Tuning a nanobody against a DUF4873 protein

The target was a DUF4873 domain-containing protein from an Acidimicrobiia bacterium, possibly just one domain of the full chain.

Target sequence: MSYQGYVRVIGEGGNILDVVEASLGAIDHPGHRWGGTMIVWSGGALDGKTMMVDLEVPGSFRAPALILPGPVSGKQRQVSVLGSGDSPFGS

Starting nanobody: QVQLQESGGGLVQPGGSLRLSCAASGLKLRLNLTSWYRQAPGKERELVATTTNDGSYIQYADSVKGRFTISRDNAKNTVSLQMNSLKPEDTAVYYCNLLRVYGGNFLDYWGQGTQVTVSS

Folding the sequences together gives this model.
């Protein structure tokens, strides 16, 4: 199961930090059963940060994830996503 | 080849302390998520503690918060788990896990495990 599309990135206080394109799928790991990547703008709220967030796939529940900074390409940064708990997509 | 070797397990009385260590070879701990998991008999393997290689993120299972401390030494390529105020329910095999995250690629490594037994 996979998801390609926008997600809302929700901070600790429940505030929307950003809305970004994401590519999410299944991961075979006992602690992280889903994850993938997001693309963020350089200098934005998520750029260069390792943090816990909630991700909201449209029409689904908010799911906790750890995000980690990845490679920069032009004015965008790829951000890795390690999800926790149930996948918020694919059903 | 990447190898992880845990040490420091053993038998300890309730309220006691142990320090687990995980030595990694064949891969540097940078660019990785380093974790301790545990598995008690008849139970699923569960997360105990995790840290990023830059130390900017640390997470503990609720059951161990305030009692356990994860730390790492990137120069020695080791990660440690200091376990204080141990309880019988902490009895389990403890595993070191190294998860390499690079873009959309996820690659994990596990040690063989070290037994921790908390009993009178």
């Amino acid at each position: 199961m996979s998801y390609q599309g926008y997600v809302r990135v929700i901070g600790e206080g429940g505030n929307i930090l950003d809305v970004v394109e994401a590519s999410l799928g299944a991961i075979d790991h006992p602690g992280h059963r889903w994850g993938g990547t997001m693309i963020v703008w350089s200098g934005g709220a998520l750029d260069g940060k390792t943090m816990m967030v909630d991700l909201e796939v449209p029409g689904s529940f908010r799911a906790p994830a750890l995000i980690l900074p990845g490679p920069v390409s032009g004015k965008q940064r790829q951000v890795s996503v390690l999800g926790s708990g149930d996948s918020p997509f694919g059903s | 080849q990447v190898q992880l070797q845990e040490s420091g397990g053993g038998l300890v009385q309730p309220g006691g302390s142990l320090r687990l260590s995980c030595a990694a070879s064949g891969l540097k701990l940078r660019l990785n998520l380093t974790s301790w998991y545990r598995q008690a008999p008849g139970k699923e393997r569960e997360l105990v503690a995790t840290t990023t290689n830059d130390g900017s993120y640390i997470q503990y299972a609720d059951s161990v918060k305030g009692r356990f401390t994860i730390s790492r030494d990137n120069a020695k390529n080791t990660v440690s788990l200091q376990m204080n105020s141990l309880k019988p329910e902490d009895t389990a095999v403890y595993y070191c896990n190294l998860l390499r995250v690079y873009g959309g690629n996820f690659l994990d490594y596990w040690g063989q495990g070290t037994q921790v037994t908390v009993s009178s």

The site combined a largely hydrophobic strand surface, including target M52, L66, L68 and L82, with loops carrying target I27 through H32, G36 and T50. Residues are numbered sequentially along each chain, not by an antibody scheme. All structures and outcomes here came from prediction, and none from an assay. Each round mutated the reference, meaning the best design so far, and was compared with it. Residues belong to the nanobody unless marked as the target's.

1. The first round tested T52I/S56Y/G103T/F106N. In CDR2, T52 and S56 grazed target T50, and T52 also grazed target L68. In CDR3, the G103 backbone hydrogen-bonded to target S80, and F106 lay against target I27, G36 and L82. The variant was predicted to bind worse and had no reliable pose. Replacing a well-packed aromatic ring with a small amide was a plausible cost, though any of the four could have contributed.

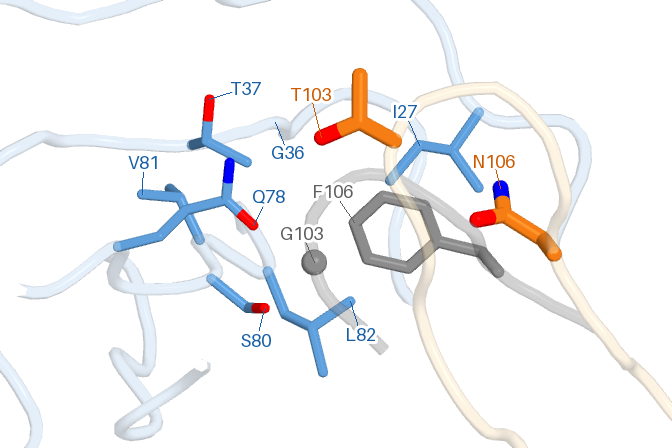
G103T and F106N overlaid on the reference pose near target I27, G36, S80 and L82, with old side chains gray, new ones orange and target residues blue. In every panel, a dashed line is a polar contact in that particular model; a bond that most other predictions lack is treated as absent in the text.

2. D108T changed a CDR3 aspartate that rested on target H29. Predicted binding was far stronger, and this became the reference. Threonine kept that contact, while framework Y37 lost its packing against target G31. The gain may have come from removing a negative charge close to the target's acidic D28.

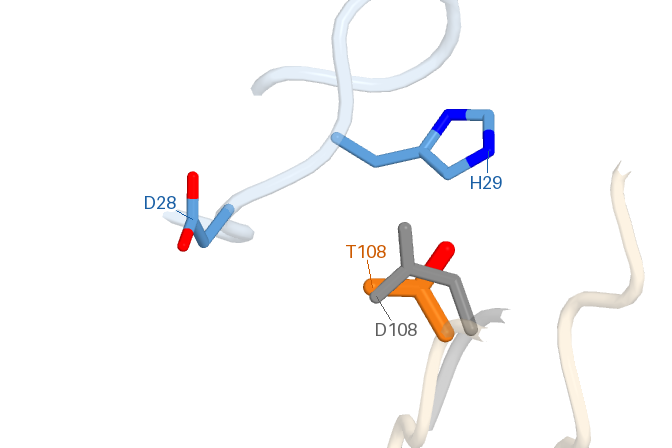
D108T beside target D28 and H29.

3. In K28I/R100N/V101I, only V101 had a steady partner, target L82. The combination was computed to be favorable and was carried forward. I101 reached both target L68 and L82, although Y37 slipped off target H29. A longer hydrophobic side chain suited this pair of leucines, but the removal of two positive charges could also have mattered.

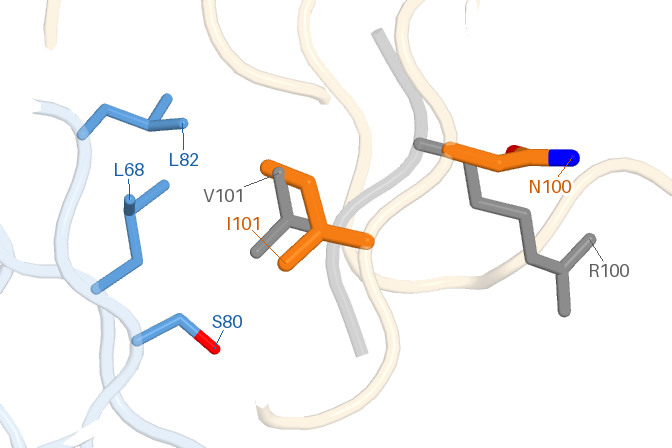
V101I and R100N, with target L68, S80 and L82.

4. S56K/Y57N/G103S/G104A altered two loops. Y57 covered target M52 and L66, S56 brushed target T50, G103 bonded to target S80, and G104 skimmed target G36 and T37. This design was predicted to bind far worse, with no dependable placement. Asparagine probably could not cover the hydrophobic patch as tyrosine had, and losing both glycines may have strained CDR3.

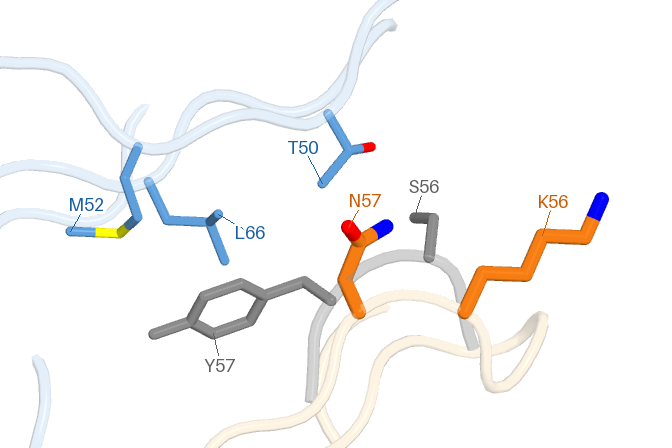
Y57N and S56K overlaid on the reference pose near target T50, M52 and L66.

5. I101L/G103W/G104F/F106E was confined to CDR3. It replaced the same two glycines, along with I101 on target L68 and L82 and F106 on target I27, G36 and L82. The set was computed to be highly unfavorable, and its pose was uncertain. Likely liabilities included two bulky rings in place of glycines and a charge on a nonpolar surface.

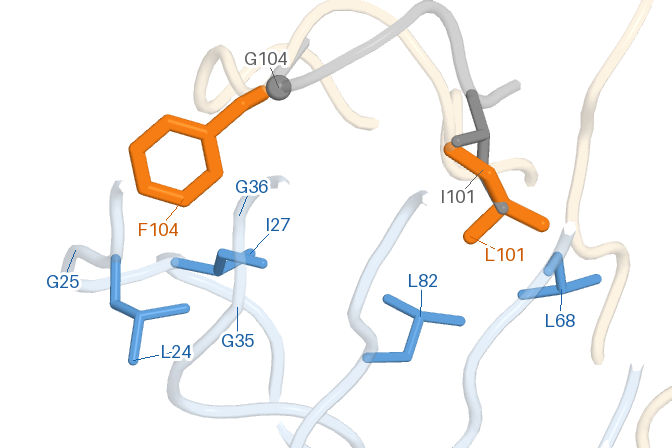
I101L and G104F near target I27, G36, L68 and L82.

6. T108A trimmed a threonine that, in the current reference, touched target H29 and hydrogen-bonded to the backbone of target D28. Predicted binding was about the same, so T108 stayed. Alanine lost the bond and only grazed target H29, while Y37 and N97 gained packing on that histidine. This suggested that round 2 owed more to removing aspartate than to adding a hydroxyl.

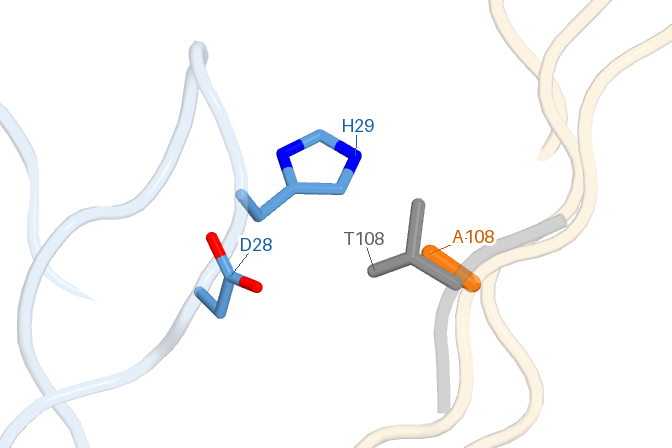
T108A next to target D28 and H29.

7. L33N/T108S changed that threonine together with L33 in CDR1, which lightly touched target H32, L66 and L82. Predicted binding was much weaker, and no pose could be trusted. Because position 108 had tolerated alanine, suspicion fell on the polar asparagine facing two target leucines, though neither mutation was tested alone.

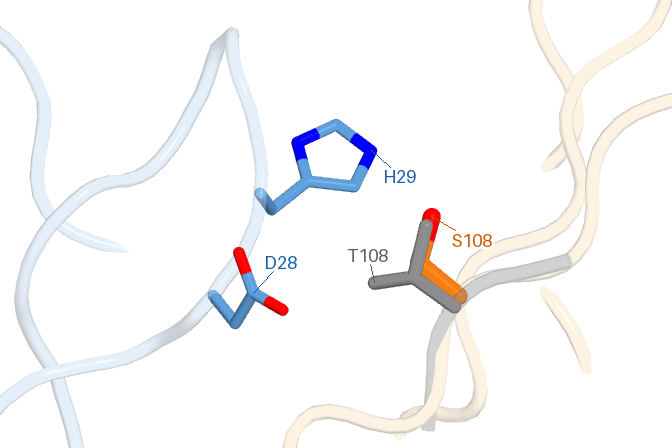
T108S overlaid on the reference pose at target D28 and H29.

8. L33A/S56N shortened the same leucine and enlarged the serine at the edge of target T50. The pair was computed to be unfavorable. A33 had no steady contact, whereas N56 settled against target T50 and D54 gained a hydrogen bond to it. Those additions apparently did not make up for the missing leucine, which may also have supported its own loop.

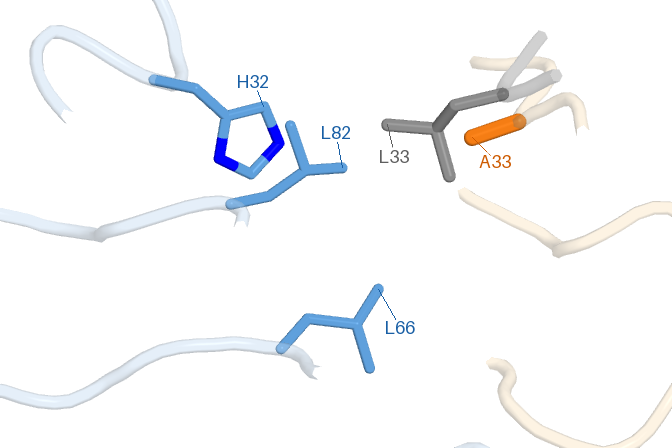
L33A with target H32, L66 and L82.

9. Next came L33H/G103N, affecting the light contacts of L33 with target H32, L66 and L82 and the backbone bond from G103 to target S80. The nanobody was predicted to bind much worse and could not be placed with confidence. Histidine may have been too polar for the leucine surface, or asparagine may have reshaped the CDR3 turn.

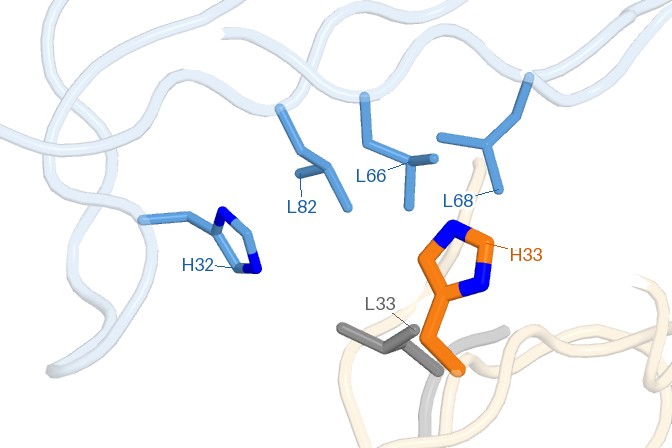
L33H overlaid on the reference pose near target H32, L66, L68 and L82.

10. Y57R/I101F/G103A replaced the residues on target M52 and L66, on target L68 and L82, and at target S80, respectively. Predicted binding was far weaker, with the pose unresolved. A charged arginine seemed a poor substitute for tyrosine on a hydrophobic patch, but the two CDR3 mutations could equally have disturbed the fit.

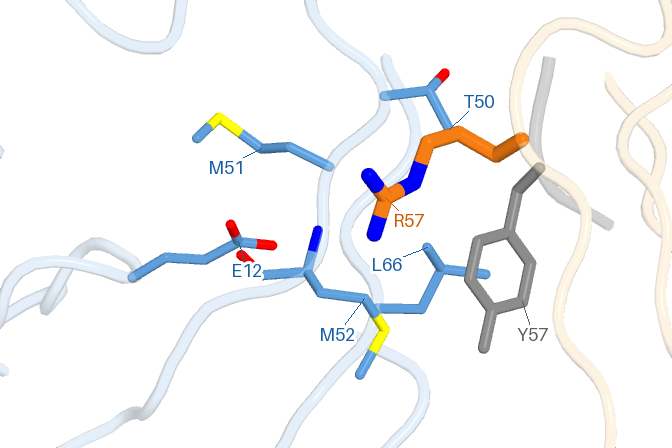
Y57R near target T50, M52 and L66.

11. Y57G/G103T removed the ring from target M52 and L66 and added a branched side chain at the glycine bonded to target S80. This was computed to be strongly unfavorable and gave no credible pose. Glycine at 57 offered nothing to pack with, while threonine at 103 may have restricted the backbone.

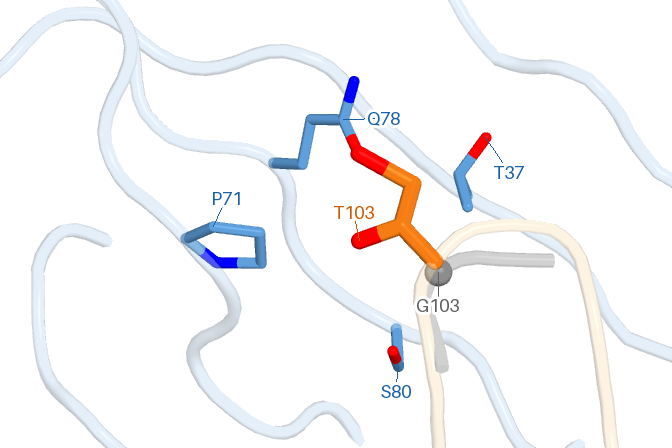
G103T near target P71, Q78 and S80.

12. G103R/F106Y changed that glycine and the phenylalanine lying on target I27, G36 and L82. The variant was predicted to bind worse. Y106 kept all three contacts and added hydrogen bonds to the backbone of target G36 and V81. R103 leaned on target P71 but lost the bond to target S80. The new bonds may not have repaid that loss or the cost of burying a hydroxyl.

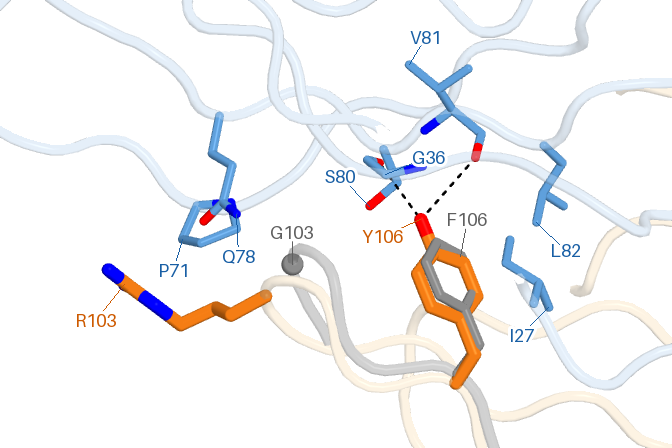
F106Y and G103R with target I27, G36, P71, S80, V81 and L82.

13. L31I/L107R paired a CDR1 residue resting on target L68 with a CDR3 residue that had no regular partner. Predicted binding was stronger, and both mutations entered the reference. I31 stayed on target L68, R107 made no steady contact, and Y102 gained packing against target P71. A subtle shift in the loops might have been responsible, but the contacts did not show which mutation helped.

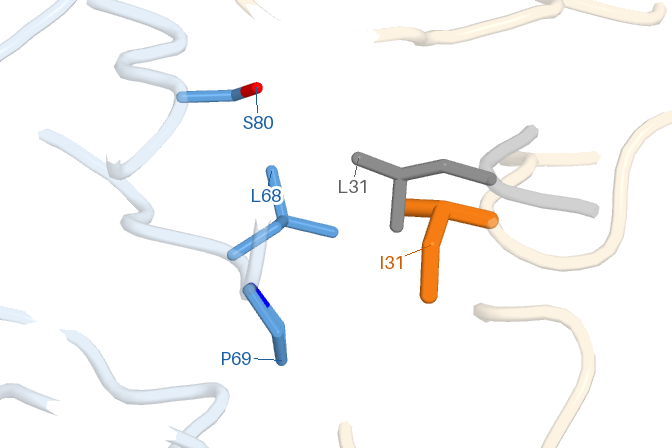
L31I beside target L68, P69 and S80.

14. L29S altered a CDR1 leucine with no lasting target contact. The effect was computed to be roughly neutral, and the reference was kept. Serine made no steady contact either. F106 picked up target G35, while I101 lost target L68 and Y102 lost target P71, shifts that seemed to have little net effect.

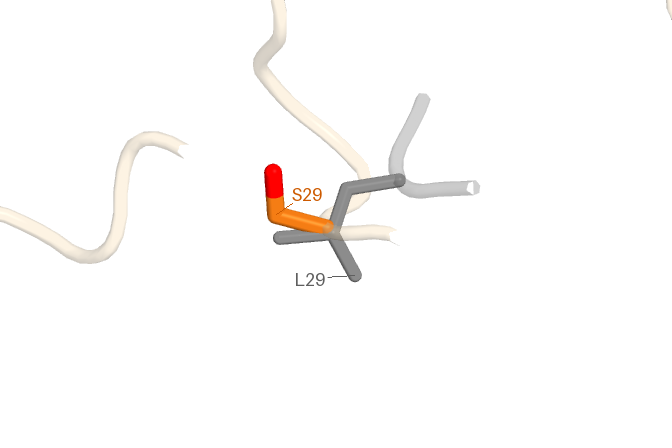
L29S, with no target residue close enough to draw.

15. N53G removed a CDR2 side chain that also lacked a steady partner. Predicted binding was far weaker. I31 left target L68 and T52 moved onto it, Y37 regained target H29, and the backbone bond to target S80 passed from G103 to I101. Extra flexibility in CDR2 may have reseated the interface, though the contacts did not explain so large a drop.

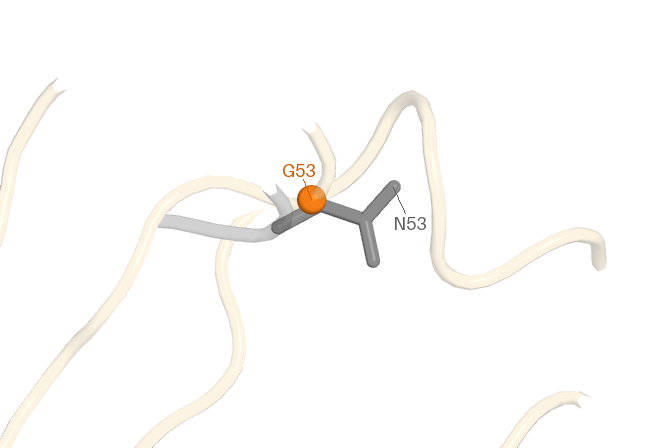
N53G, with no target residue in drawing range.

16. L29S/R30S/N53G/Y102L changed three residues without steady contacts, plus Y102 on target P71. The design was predicted to bind better and became the reference. None of the new residues touched the target consistently. L33 now packed against target L82 and S56 hydrogen-bonded to target T50, while I101 left target L68 and L82 and Y37 lost a bond to the backbone of target G31. L29S had been neutral alone and N53G very unfavorable, so the gain presumably depended on R30S, Y102L or the combination.

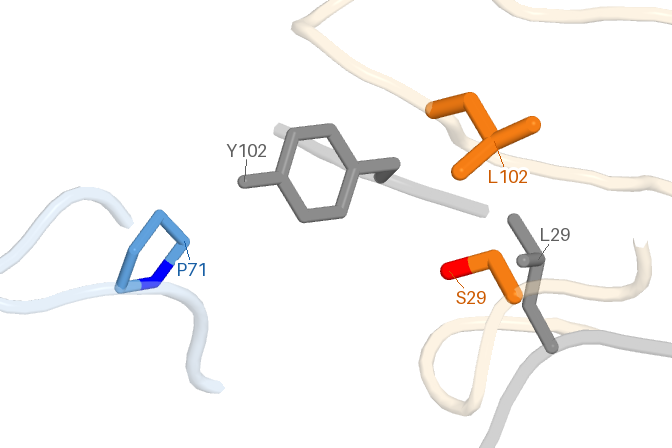
Y102L and L29S, with target P71.

17. I31D/S56G/G104P/T108S involved all three CDRs. I31 sat on target L68, S56 bonded to target T50, G104 brushed target Q78, and T108 engaged target D28 and H29. The mutations were computed to be very unfavorable, leaving no reliable pose. An aspartate against a leucine, a lost hydroxyl and a rigid proline in CDR3 were all possible causes.

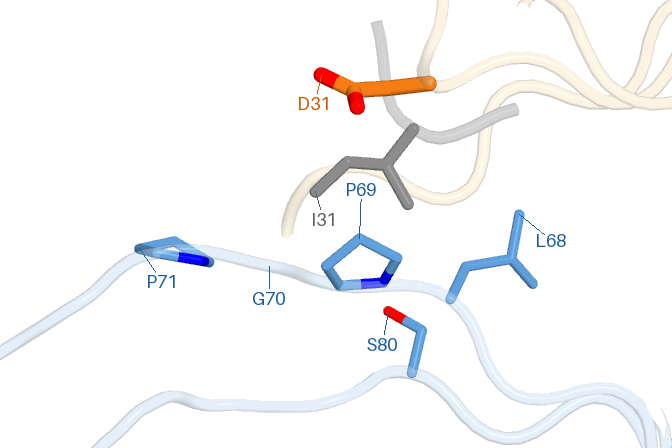
I31D near target L68, P69, P71 and S80.

18. L33R/Y57F/L99F changed L33 on target L82, Y57 on target M52 and L66, and L99 in CDR3, which spanned target I27, H29 and L82. This variant was predicted to bind far worse, and its placement was uncertain. Arginine probably suited the leucine surface poorly, and phenylalanine may have crowded position 99. The milder Y57F could not be judged separately.

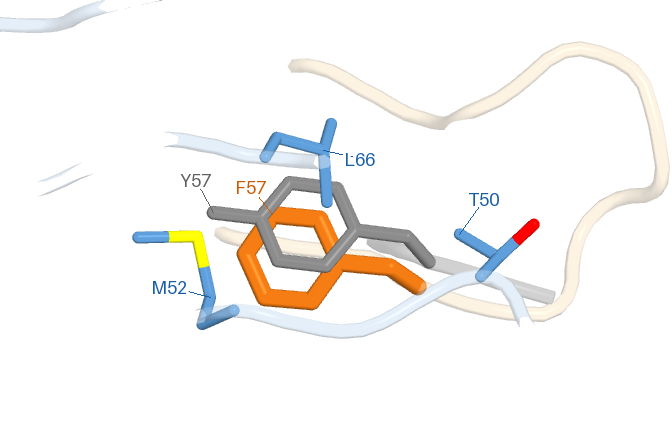
Y57F overlaid on the reference pose near target T50, M52 and L66.

The best design overall was that of round 16, predicted to bind far better than the start. Its modelled interface was confident, and it carried K28I/L29S/R30S/L31I/N53G/R100N/V101I/Y102L/L107R/D108T.

Final nanobody: QVQLQESGGGLVQPGGSLRLSCAASGLISSINLTSWYRQAPGKERELVATTTGDGSYIQYADSVKGRFTISRDNAKNTVSLQMNSLKPEDTAVYYCNLLNILGGNFRTYWGQGTQVTVSS

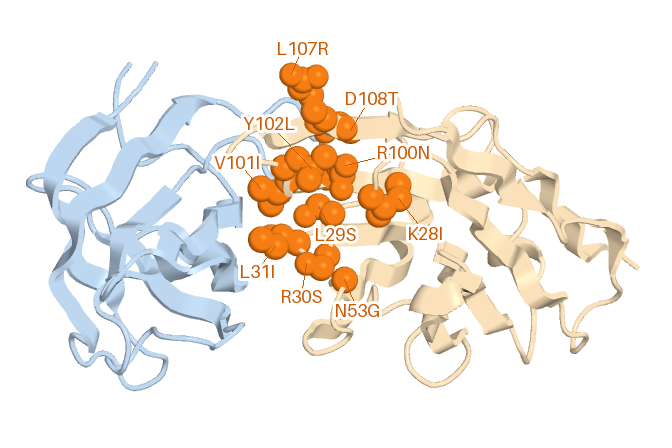
The final complex, with the target pale blue, the nanobody pale orange and side chains that differ from the start as orange spheres.

Against this target, the predictions favored a hydrophobic center: I31 on target L68, L33 on target L82, L99 on target I27, H29 and L82, and I101, which ended up on target S80. Aromatic rings flanked it, with Y57 over target M52 and L66 and F106 over target I27, G36 and L82. At the edges, framework Y37 and W110 lay on target P30, while N97 hydrogen-bonded to target H29 and S56 to target T50. The clearest single preference was for a small, uncharged residue at 108, where threonine and alanine did about equally well beside target D28 and H29.

The predictions argued against aspartate at 108, N53G on its own, and polar or charged replacements at 31, 33, 57 and 106. They also favored keeping both CDR3 glycines, even though the bond from G103 to target S80 was absent from the final model. Apart from positions 108 and 53, these warnings came from combined mutations, so they are inferences about the individual residues.